# Tuning a nanobody against the Fe-S protein YdhL

The starting design is a 123-residue nanobody with no reliably predicted way of sitting on its target, the Fe-S protein YdhL (DUF1289 family) from Comamonadaceae. All structures and binding effects here are model predictions, and experiments might show something different.

The target, which may be one domain of the protein: MTEQVDKPVELPVASPAPLAARTKQVRVTGAFAADYADIVPSPCVSLCKMNADRSHCIGCYRSIDEIRAWSKADTAERQQIWLQALGRAGLGTNGRPLLPTV

The starting nanobody: DVQLVESGGGLVQAGGSLRLSCAASGFTSGIIAMYWGRQAPGKGREWVSGISGSGKDTYYASSVKGRFTISRDNAKNTLYLQMNNLKPEDTALYYCATIALVKPAVLELYSYWGQGTQVTVSS

A model of the two together, with the target as the first chain:
Amino acid sequence: MTEQVDKPVELPVASPAPLAARTKQVRVTGAFAADYADIVPSPCVSLCKMNADRSHCIGCYRSIDEIRAWSKADTAERQQIWLQALGRAGLGTNGRPLLPTV
Amino acid sequence: DVQLVESGGGLVQAGGSLRLSCAASGFTSGIIAMYWGRQAPGKGREWVSGISGSGKDTYYASSVKGRFTISRDNAKNTLYLQMNNLKPEDTALYYCATIALVKPAVLELYSYWGQGTQVTVSS
Repeated sequence: MTEQVDKPVELPVASPAPLAARTKQVRVTGAFAADYADIVPSPCVSLCKMNADRSHCIGCYRSIDEIRAWSKADTAERQQIWLQALGRAGLGTNGRPLLPTV
Repeated sequence: DVQLVESGGGLVQAGGSLRLSCAASGFTSGIIAMYWGRQAPGKGREWVSGISGSGKDTYYASSVKGRFTISRDNAKNTLYLQMNNLKPEDTALYYCATIALVKPAVLELYSYWGQGTQVTVSS
């Protein structure tokens, strides 16, 4: 098995630091537990601009579709949106970098 | 045991094509995203392309957009990178990486990556 936690090499996204901080805040609420049943706080960091390809927000790393779906999403759907956003940012649910970056 | 094995590298002339594969095995939890990265001699690692676990979302570094296509085969749990119009600047060790859940009951993510496959593009 090869498992390595590395600091991020520059992903094709602006900066994950605000999302990393938000992730740590949300983790404290227990929202990343699989049996969590309450309202999942959003990944919004008030940087609501899309990247050059318009595939995702430069602040929260959600796609436009995920942002639009958020208000109607249940707990599990919101958790999945979080995981997709974190994957785009190269972050774990503890807000730490996961992927090697260039 | 989690394992990522890259293949498909080799020597190719500029303008040519290669298709890289990454076979993923041993994952007991959901795969959230898969990526290709590369490292050229004497340089830092460069992120190349990513794909979501569903396969719906694909992402590319600007240096490869339009020339490279990422895809995955969920049935075979295999990640691909089709590389067209290759340039000498694409010469690098190409490795795949995966973000996946550590445990089914906990939303903890870990990254895993392979040893890489060499791509050499001659002018």

Numbering runs sequentially along each chain, without an antibody scheme. Each step makes one or two swaps in the template, meaning the best nanobody so far.

## Glutamate in place of Tyr110, aspartate in place of Ser111

What do two negative charges do in CDR3, the third binding loop, where neither old residue has a dependable contact? They are expected to hurt. The nanobody still finds no settled position, so contacts cannot explain why. The starting design remains the template.

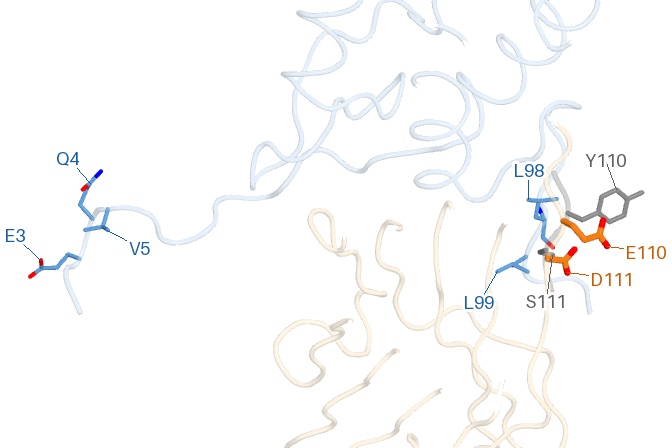
Glu110 and Asp111 near target Glu3, Leu98 and Leu99, with old side chains gray, new ones orange and target residues blue. Here and below, any dashes link polar atoms that lie close in one sampled model; the description keeps to bonds found in a majority of the models.

## Arginine in place of Gly30, alanine in place of Ser111

Gly30, in CDR1, also lacks a known partner. How does a long, positive side chain fare there while position 111 loses its hydroxyl? The pair is expected to help, and becomes the template.

A credible pose emerges, with Arg30 hydrogen-bonding to target Gln80 and Ala111 resting against target Leu98. Arginine's reach and alanine's nonpolar methyl group plausibly suit these partners, though either swap could be responsible.

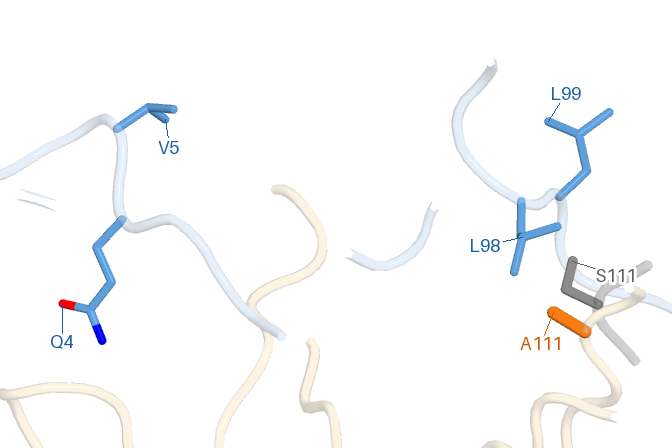
Alanine in place of Ser111, with target Leu98 and Leu99.

## Phenylalanine in place of Tyr35, leucine in place of Tyr59

Tyr35, in CDR1, hydrogen-bonds to the backbone of target Gly87 and Arg88. Tyr59, in CDR2, lies against target Ser55 and Arg88 and hydrogen-bonds to the latter. What if both hydroxyls go? This is expected to help, and both swaps carry forward.

In a shifted pose, Phe35 meets target Gly87, Arg88 and Leu99, while Leu59 grazes target Asn51, His56 and Arg88. Binder Leu107 loses a backbone hydrogen bond with target Phe32. A better overall fit may outweigh the lost bonds.

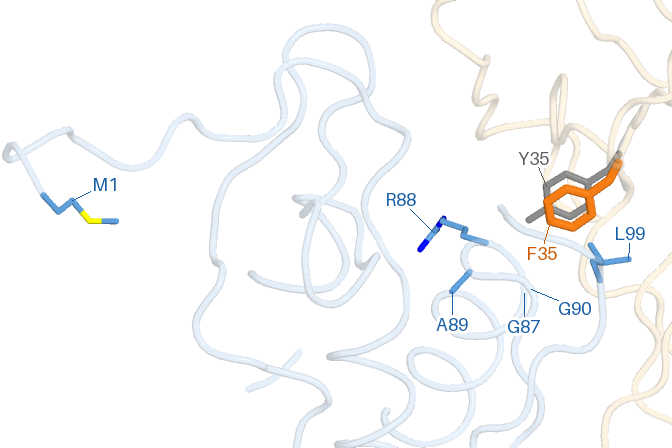
Phenylalanine in place of Tyr35, beside target Gly87, Arg88 and Leu99.

## Isoleucine in place of Leu109

Leu109, in CDR3, nestles against target Leu83, Gly92 and Leu98. Does moving its branch point matter? The swap is expected to hurt badly.

Ile109 keeps the latter two contacts but loses target Leu83. The nanobody moves, and its Ile99 leaves target Leu99, although the backbone bond to target Phe32 returns. Leucine, branching farther from the backbone, probably fits this hydrophobic patch better.

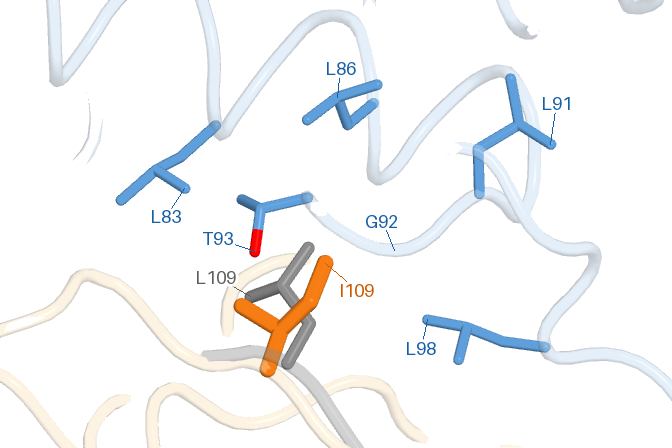
Isoleucine in place of Leu109, among target Leu83, Gly92 and Leu98.

## Arginine in place of Lys56, tyrosine in place of Pro104

Lys56 in CDR2 has no lasting contact, and Pro104 in CDR3 only brushes target Ala34. What comes of larger residues at these edges? They are expected to hurt.

Neither gains a partner. Elsewhere, binder Val106 and Leu107 add contacts with target Phe32 and Ala34, including the Phe32 backbone bond, while binder Ile99 loses target Leu99. Removing the rigid proline may alter how CDR3 lies.

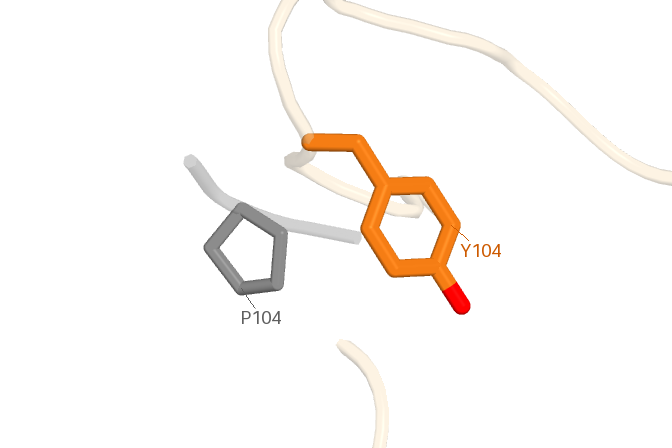
Tyrosine in place of Pro104, with the old binder laid onto the new pose and no target residue close enough to draw.

## Glycine in place of Leu59, serine in place of Ala105

Leu59 lightly touches target Asn51, His56 and Arg88, and Ala105 in CDR3 shares a backbone hydrogen bond with target Ala34. What follows from removing one side chain and making the other polar? The combination is expected to hurt.

Ser105 keeps its bond, Gly59 has no stable contact, and a shifted pose restores the bond to target Phe32. Leucine's light touch may matter, or glycine may loosen CDR2.

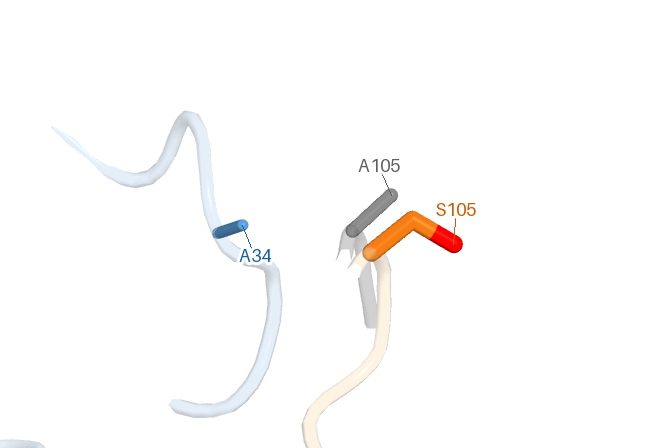
Serine in place of Ala105, next to target Ala34.

## Serine in place of Arg30, isoleucine in place of Asp57

Arg30 hydrogen-bonds to target Gln80. Asp57, in CDR2, touches and hydrogen-bonds to target His56 and forms a salt bridge with target Arg88, but sits near the like charge of target Glu66. How do uncharged replacements fare? They are expected to hurt severely.

No reliable pose remains. The lost polar links likely outweigh any relief from repulsion, though the two swaps cannot be separated.

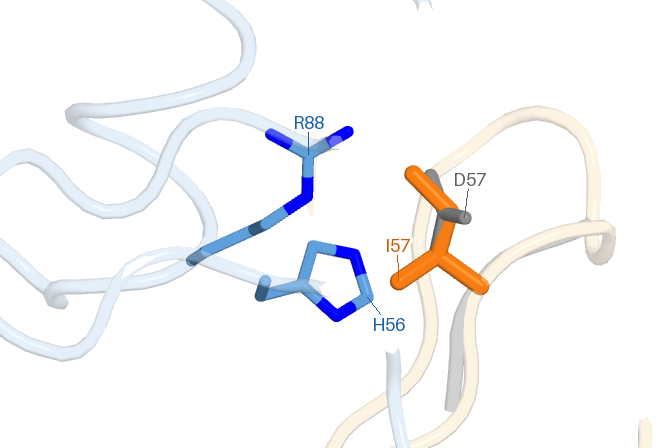
Isoleucine in place of Asp57, laid onto the earlier pose beside target His56 and Arg88.

## Glutamine in place of Leu59, valine in place of Ile99

Leu59 has only its glancing contacts, whereas Ile99 in CDR3 presses against target Gly87, Leu98 and Leu99. What if the first turns polar and the second shortens? Together they are expected to hurt.

Gln59 settles against target His56 and Arg88, but Val99 reaches only target Leu98, and Phe35 parts from target Arg88 as the pose moves. The missing hydrophobic packing may cost more than glutamine adds.

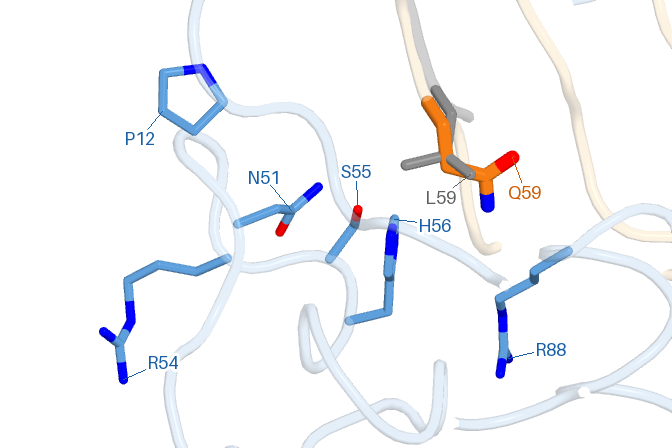
Glutamine in place of Leu59, near target Asn51, His56 and Arg88.

## Phenylalanine in place of Val106, isoleucine in place of Leu107

In CDR3, Val106 skims target Phe32, Ala33 and Thr93. Leu107 sits against target Phe32, Gln79 and Leu83, with a backbone hydrogen bond to target Thr93. What about other hydrophobic shapes? These are expected to hurt greatly.

The nanobody can no longer be placed with confidence. The ring may crowd the loop, or isoleucine may fit poorly in leucine's space.

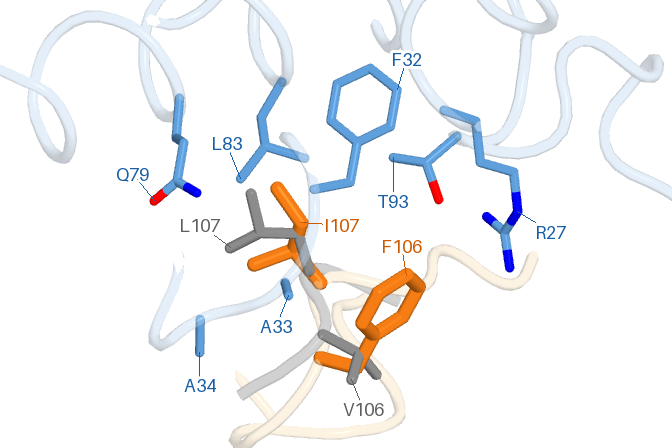
Phe106 and Ile107, with target Phe32, Gln79, Leu83 and Thr93.

## Proline in place of Ile32

Ile32 leans on target Leu83. What does a more constrained backbone do here in CDR1? Proline is expected to hurt sharply, and the pose becomes uncertain. It removes both a branched side chain and the backbone amide hydrogen, so lost packing and a distorted loop are both plausible causes.

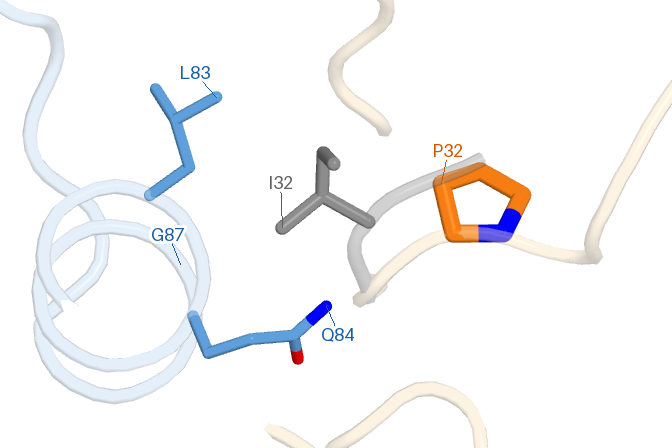
Proline in place of Ile32, near target Leu83, Gln84 and Gly87.

## Phenylalanine in place of both Leu101 and Tyr110

Leu101 rests on target Leu83, and Tyr110 just reaches target Leu98. How does CDR3 take a phenylalanine at each? The pair is expected to hurt heavily, leaving no trustworthy pose. A rigid ring may be too bulky beside target Leu83, though the lost hydroxyl at position 110 could also matter.

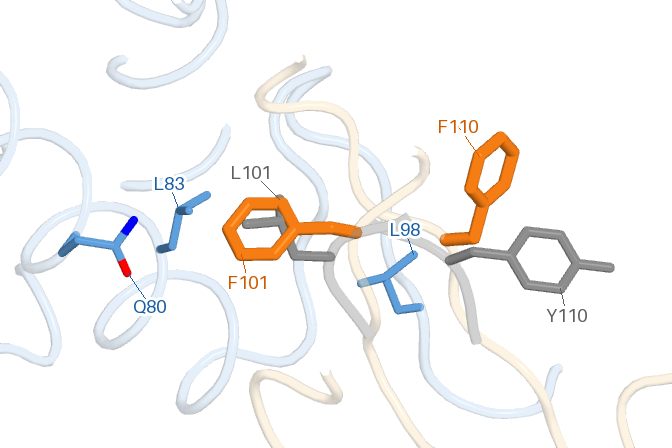
Phenylalanines in place of Leu101 and Tyr110, with target Gln80, Leu83 and Leu98.

## Valine in place of Pro104

Pro104 makes only faint contact with target Ala34. Can a similarly sized residue without a ring stand in? Valine is expected to hurt.

Its own contact is just as faint, but the nanobody shifts. Binder Glu108 gains a salt bridge with target Arg27 and the backbone bond to target Phe32 reappears, while Phe35 loses target Arg88. As with tyrosine here, the cost may lie in giving up proline's hold on the loop's shape.

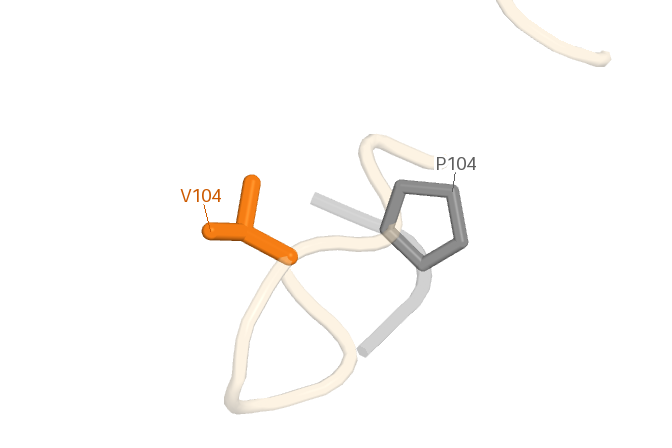
Valine in place of Pro104, with the old binder laid onto the new pose and no target residue near enough to show.

## Lysine in place of Ala97, phenylalanine in place of Ala105

Ala97, at the base of CDR3, grazes target Leu99, and Ala105 has its backbone bond with target Ala34. Is there room for larger side chains? These are expected to hurt badly, and no dependable pose survives. Lysine may bury a charge in a tight spot, or the ring may disturb the backbone pairing.

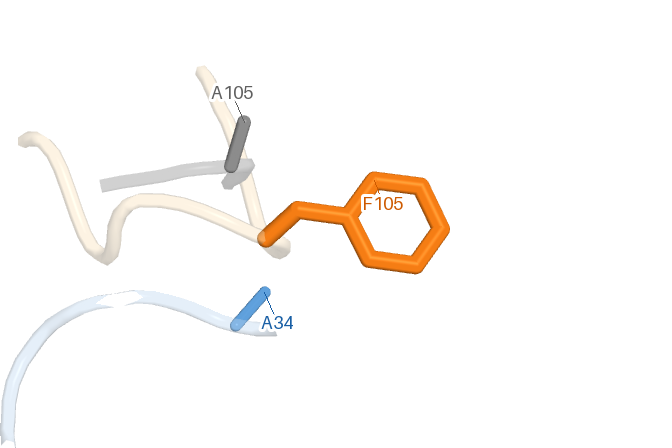
Phenylalanine in place of Ala105, laid onto the earlier pose next to target Ala34.

## Leucine in place of Ile32, histidine in place of Leu107

Both old residues touch target Leu83, and Leu107 also meets target Phe32, Gln79 and Thr93. What do an isomer and a polar ring do here? They are expected to hurt severely, with the nanobody's placement left in doubt. Histidine probably suits these largely nonpolar neighbors poorly, although the altered branching at position 32 may contribute.

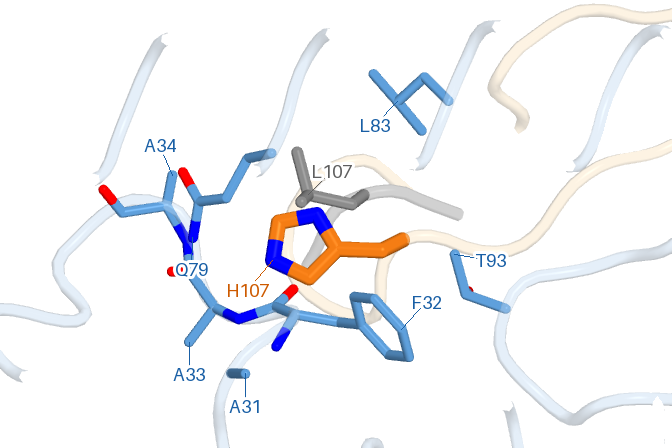
Histidine in place of Leu107, laid onto the earlier pose among target Phe32, Gln79, Leu83 and Thr93.

## Methionine in place of Ala33

Ala33, in CDR1, sits against target Gly87. Is there room for a longer side chain? Methionine is expected to help, and joins the template.

Met33 spans target Gly87 and Arg88, and in the adjusted pose Ile32 also meets target Gln84. Glycine leaves an open patch on the target's helix, which a flexible methionine plausibly covers better than alanine.

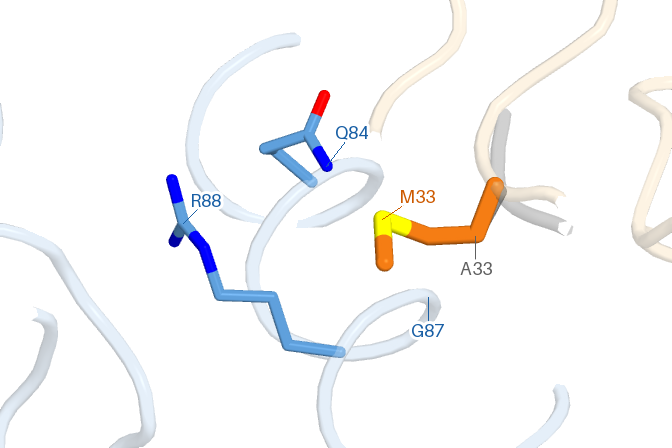
Methionine in place of Ala33, beside target Gln84, Gly87 and Arg88.

## Leucine in place of Met33, tyrosine in place of Ala111

Met33 lies across target Gly87 and Arg88, and Ala111 touches target Leu98. What comes of a branch at one and a ring at the other? The combination is expected to hurt greatly.

Leu33 keeps both partners. Tyr111 reaches target Leu11, Leu99 and Pro100 and makes backbone hydrogen bonds with target Thr101, while framework residues Arg45 and Trp47 pick up contacts near the target's N-terminus. But in this shifted pose Phe35 loses target Leu99, and two salt bridges break, from Asp57 to target Arg88 and from Lys65 to target Asp53. The bulky tyrosine may lever the nanobody away from contacts worth more than those it gains.

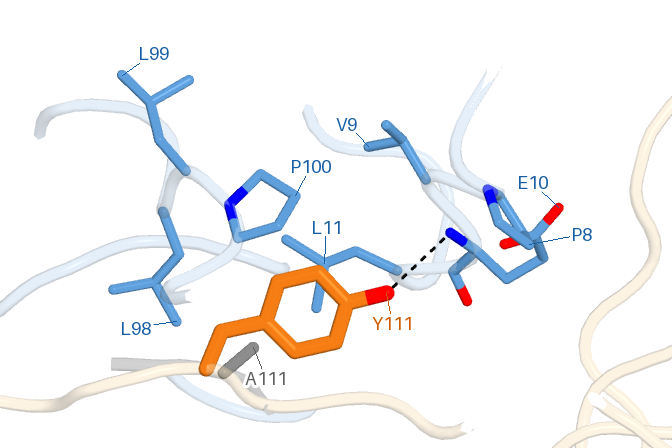
Tyrosine in place of Ala111, with the old binder laid onto the new pose near target Leu11, Leu98, Leu99 and Pro100.

## Threonine in place of Ile32, tyrosine in place of Leu59

Ile32 now touches target Leu83 and Gln84, and Leu59 leans on target Arg88. How does a small polar residue fare alongside the original tyrosine? The pair is expected to hurt sharply, and yields no convincing pose. Threonine likely offers target Leu83 too little nonpolar surface, and tyrosine may fit the current arrangement poorly.

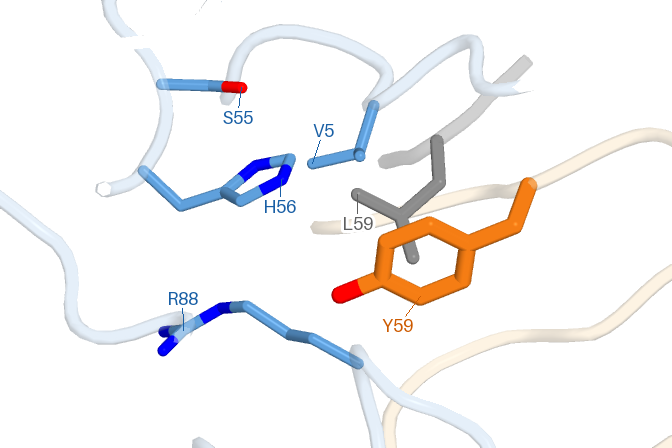
Tyrosine in place of Leu59, near target Ser55, His56 and Arg88.

## Glutamine in place of Ile32, threonine in place of Ser52

Ile32 covers target Leu83 and Gln84, and Ser52 in CDR2 brushes the latter. Do an amide and an extra methyl group suit this part of the helix? They are expected to hurt heavily.

Gln32 still touches target Leu83 and adds a backbone hydrogen bond to target Gln84, against which Thr52 now rests. These contacts do not explain the drop, though partly burying a polar amide could be costly.

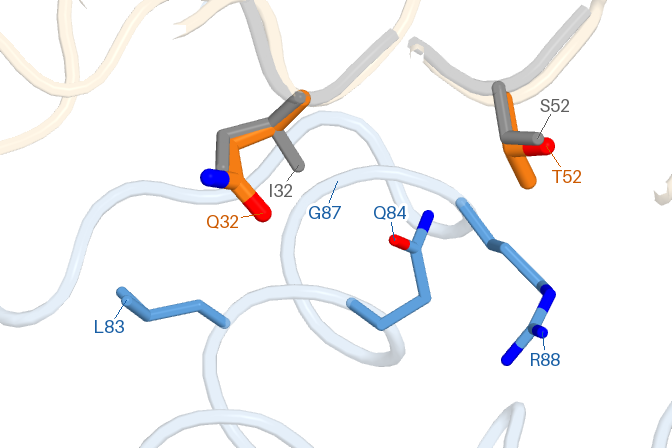
Glutamine in place of Ile32 and threonine in place of Ser52, with target Leu83, Gln84, Gly87 and Arg88.

## Tyrosine in place of Phe35

Phe35 now rests on target Leu99. What happens when its hydroxyl returns? The swap is expected to make little difference, and the template keeps phenylalanine.

Tyr35 holds that contact and again hydrogen-bonds to the backbone of target Gly87 and Arg88. Those bonds may only repay the cost of taking the hydroxyl out of water. This hints that Leu59 mattered more in the earlier paired gain, although the template has changed since.

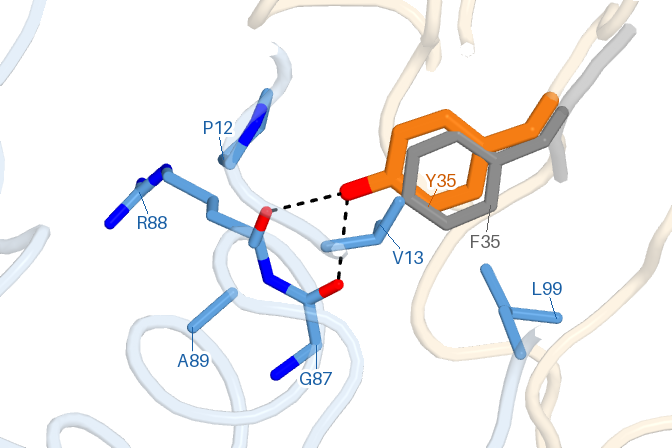
Tyrosine in place of Phe35, beside target Gly87, Arg88 and Leu99.

## The nanobody with Arg30, Met33, Phe35, Leu59 and Ala111

The best design is the template that gained Met33, with Arg30, Phe35, Leu59 and Ala111 carried forward. It is predicted to bind far better than the start, through a confidently modelled interface.

Its sequence: DVQLVESGGGLVQAGGSLRLSCAASGFTSRIIMMFWGRQAPGKGREWVSGISGSGKDTLYASSVKGRFTISRDNAKNTLYLQMNNLKPEDTALYYCATIALVKPAVLELYAYWGQGTQVTVSS

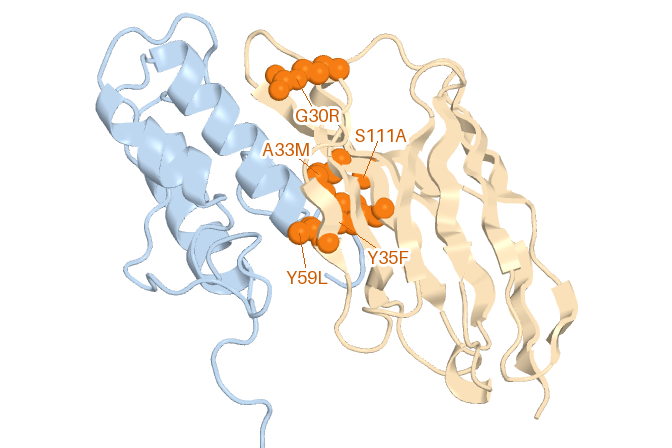
The final complex, with the target pale blue, the binder pale orange and side chains that differ from the start as orange spheres.

## What YdhL wants from a binder

The predictions favor closely fitted hydrophobic side chains over the target helix around Leu83 and Gly87 and the loop around Leu98. Binder Ile32, Leu101, Leu107 and Leu109 surround target Leu83, and a flexible Met33 covers target Gly87 and Arg88. Binder Ile99, a small Ala111, either phenylalanine or tyrosine at 35, and framework Arg45 and Trp113 line the stretch from target Leu98 to Pro100.

Around that core, the favored design links Arg30 to target Gln80, Asp57 to target Arg88 and Lys65 to target Asp53. It keeps leucine at 59 and proline at 104, with backbone bonds from Ala105 to target Ala34 and from Leu107 to target Thr93.

The predictions argue against polar or reshaped side chains around target Leu83, bulk or negative charge at binder position 111, and swaps that break the salt bridges, though much of this evidence comes from paired swaps. They also discourage chasing new contacts at the expense of the existing fit.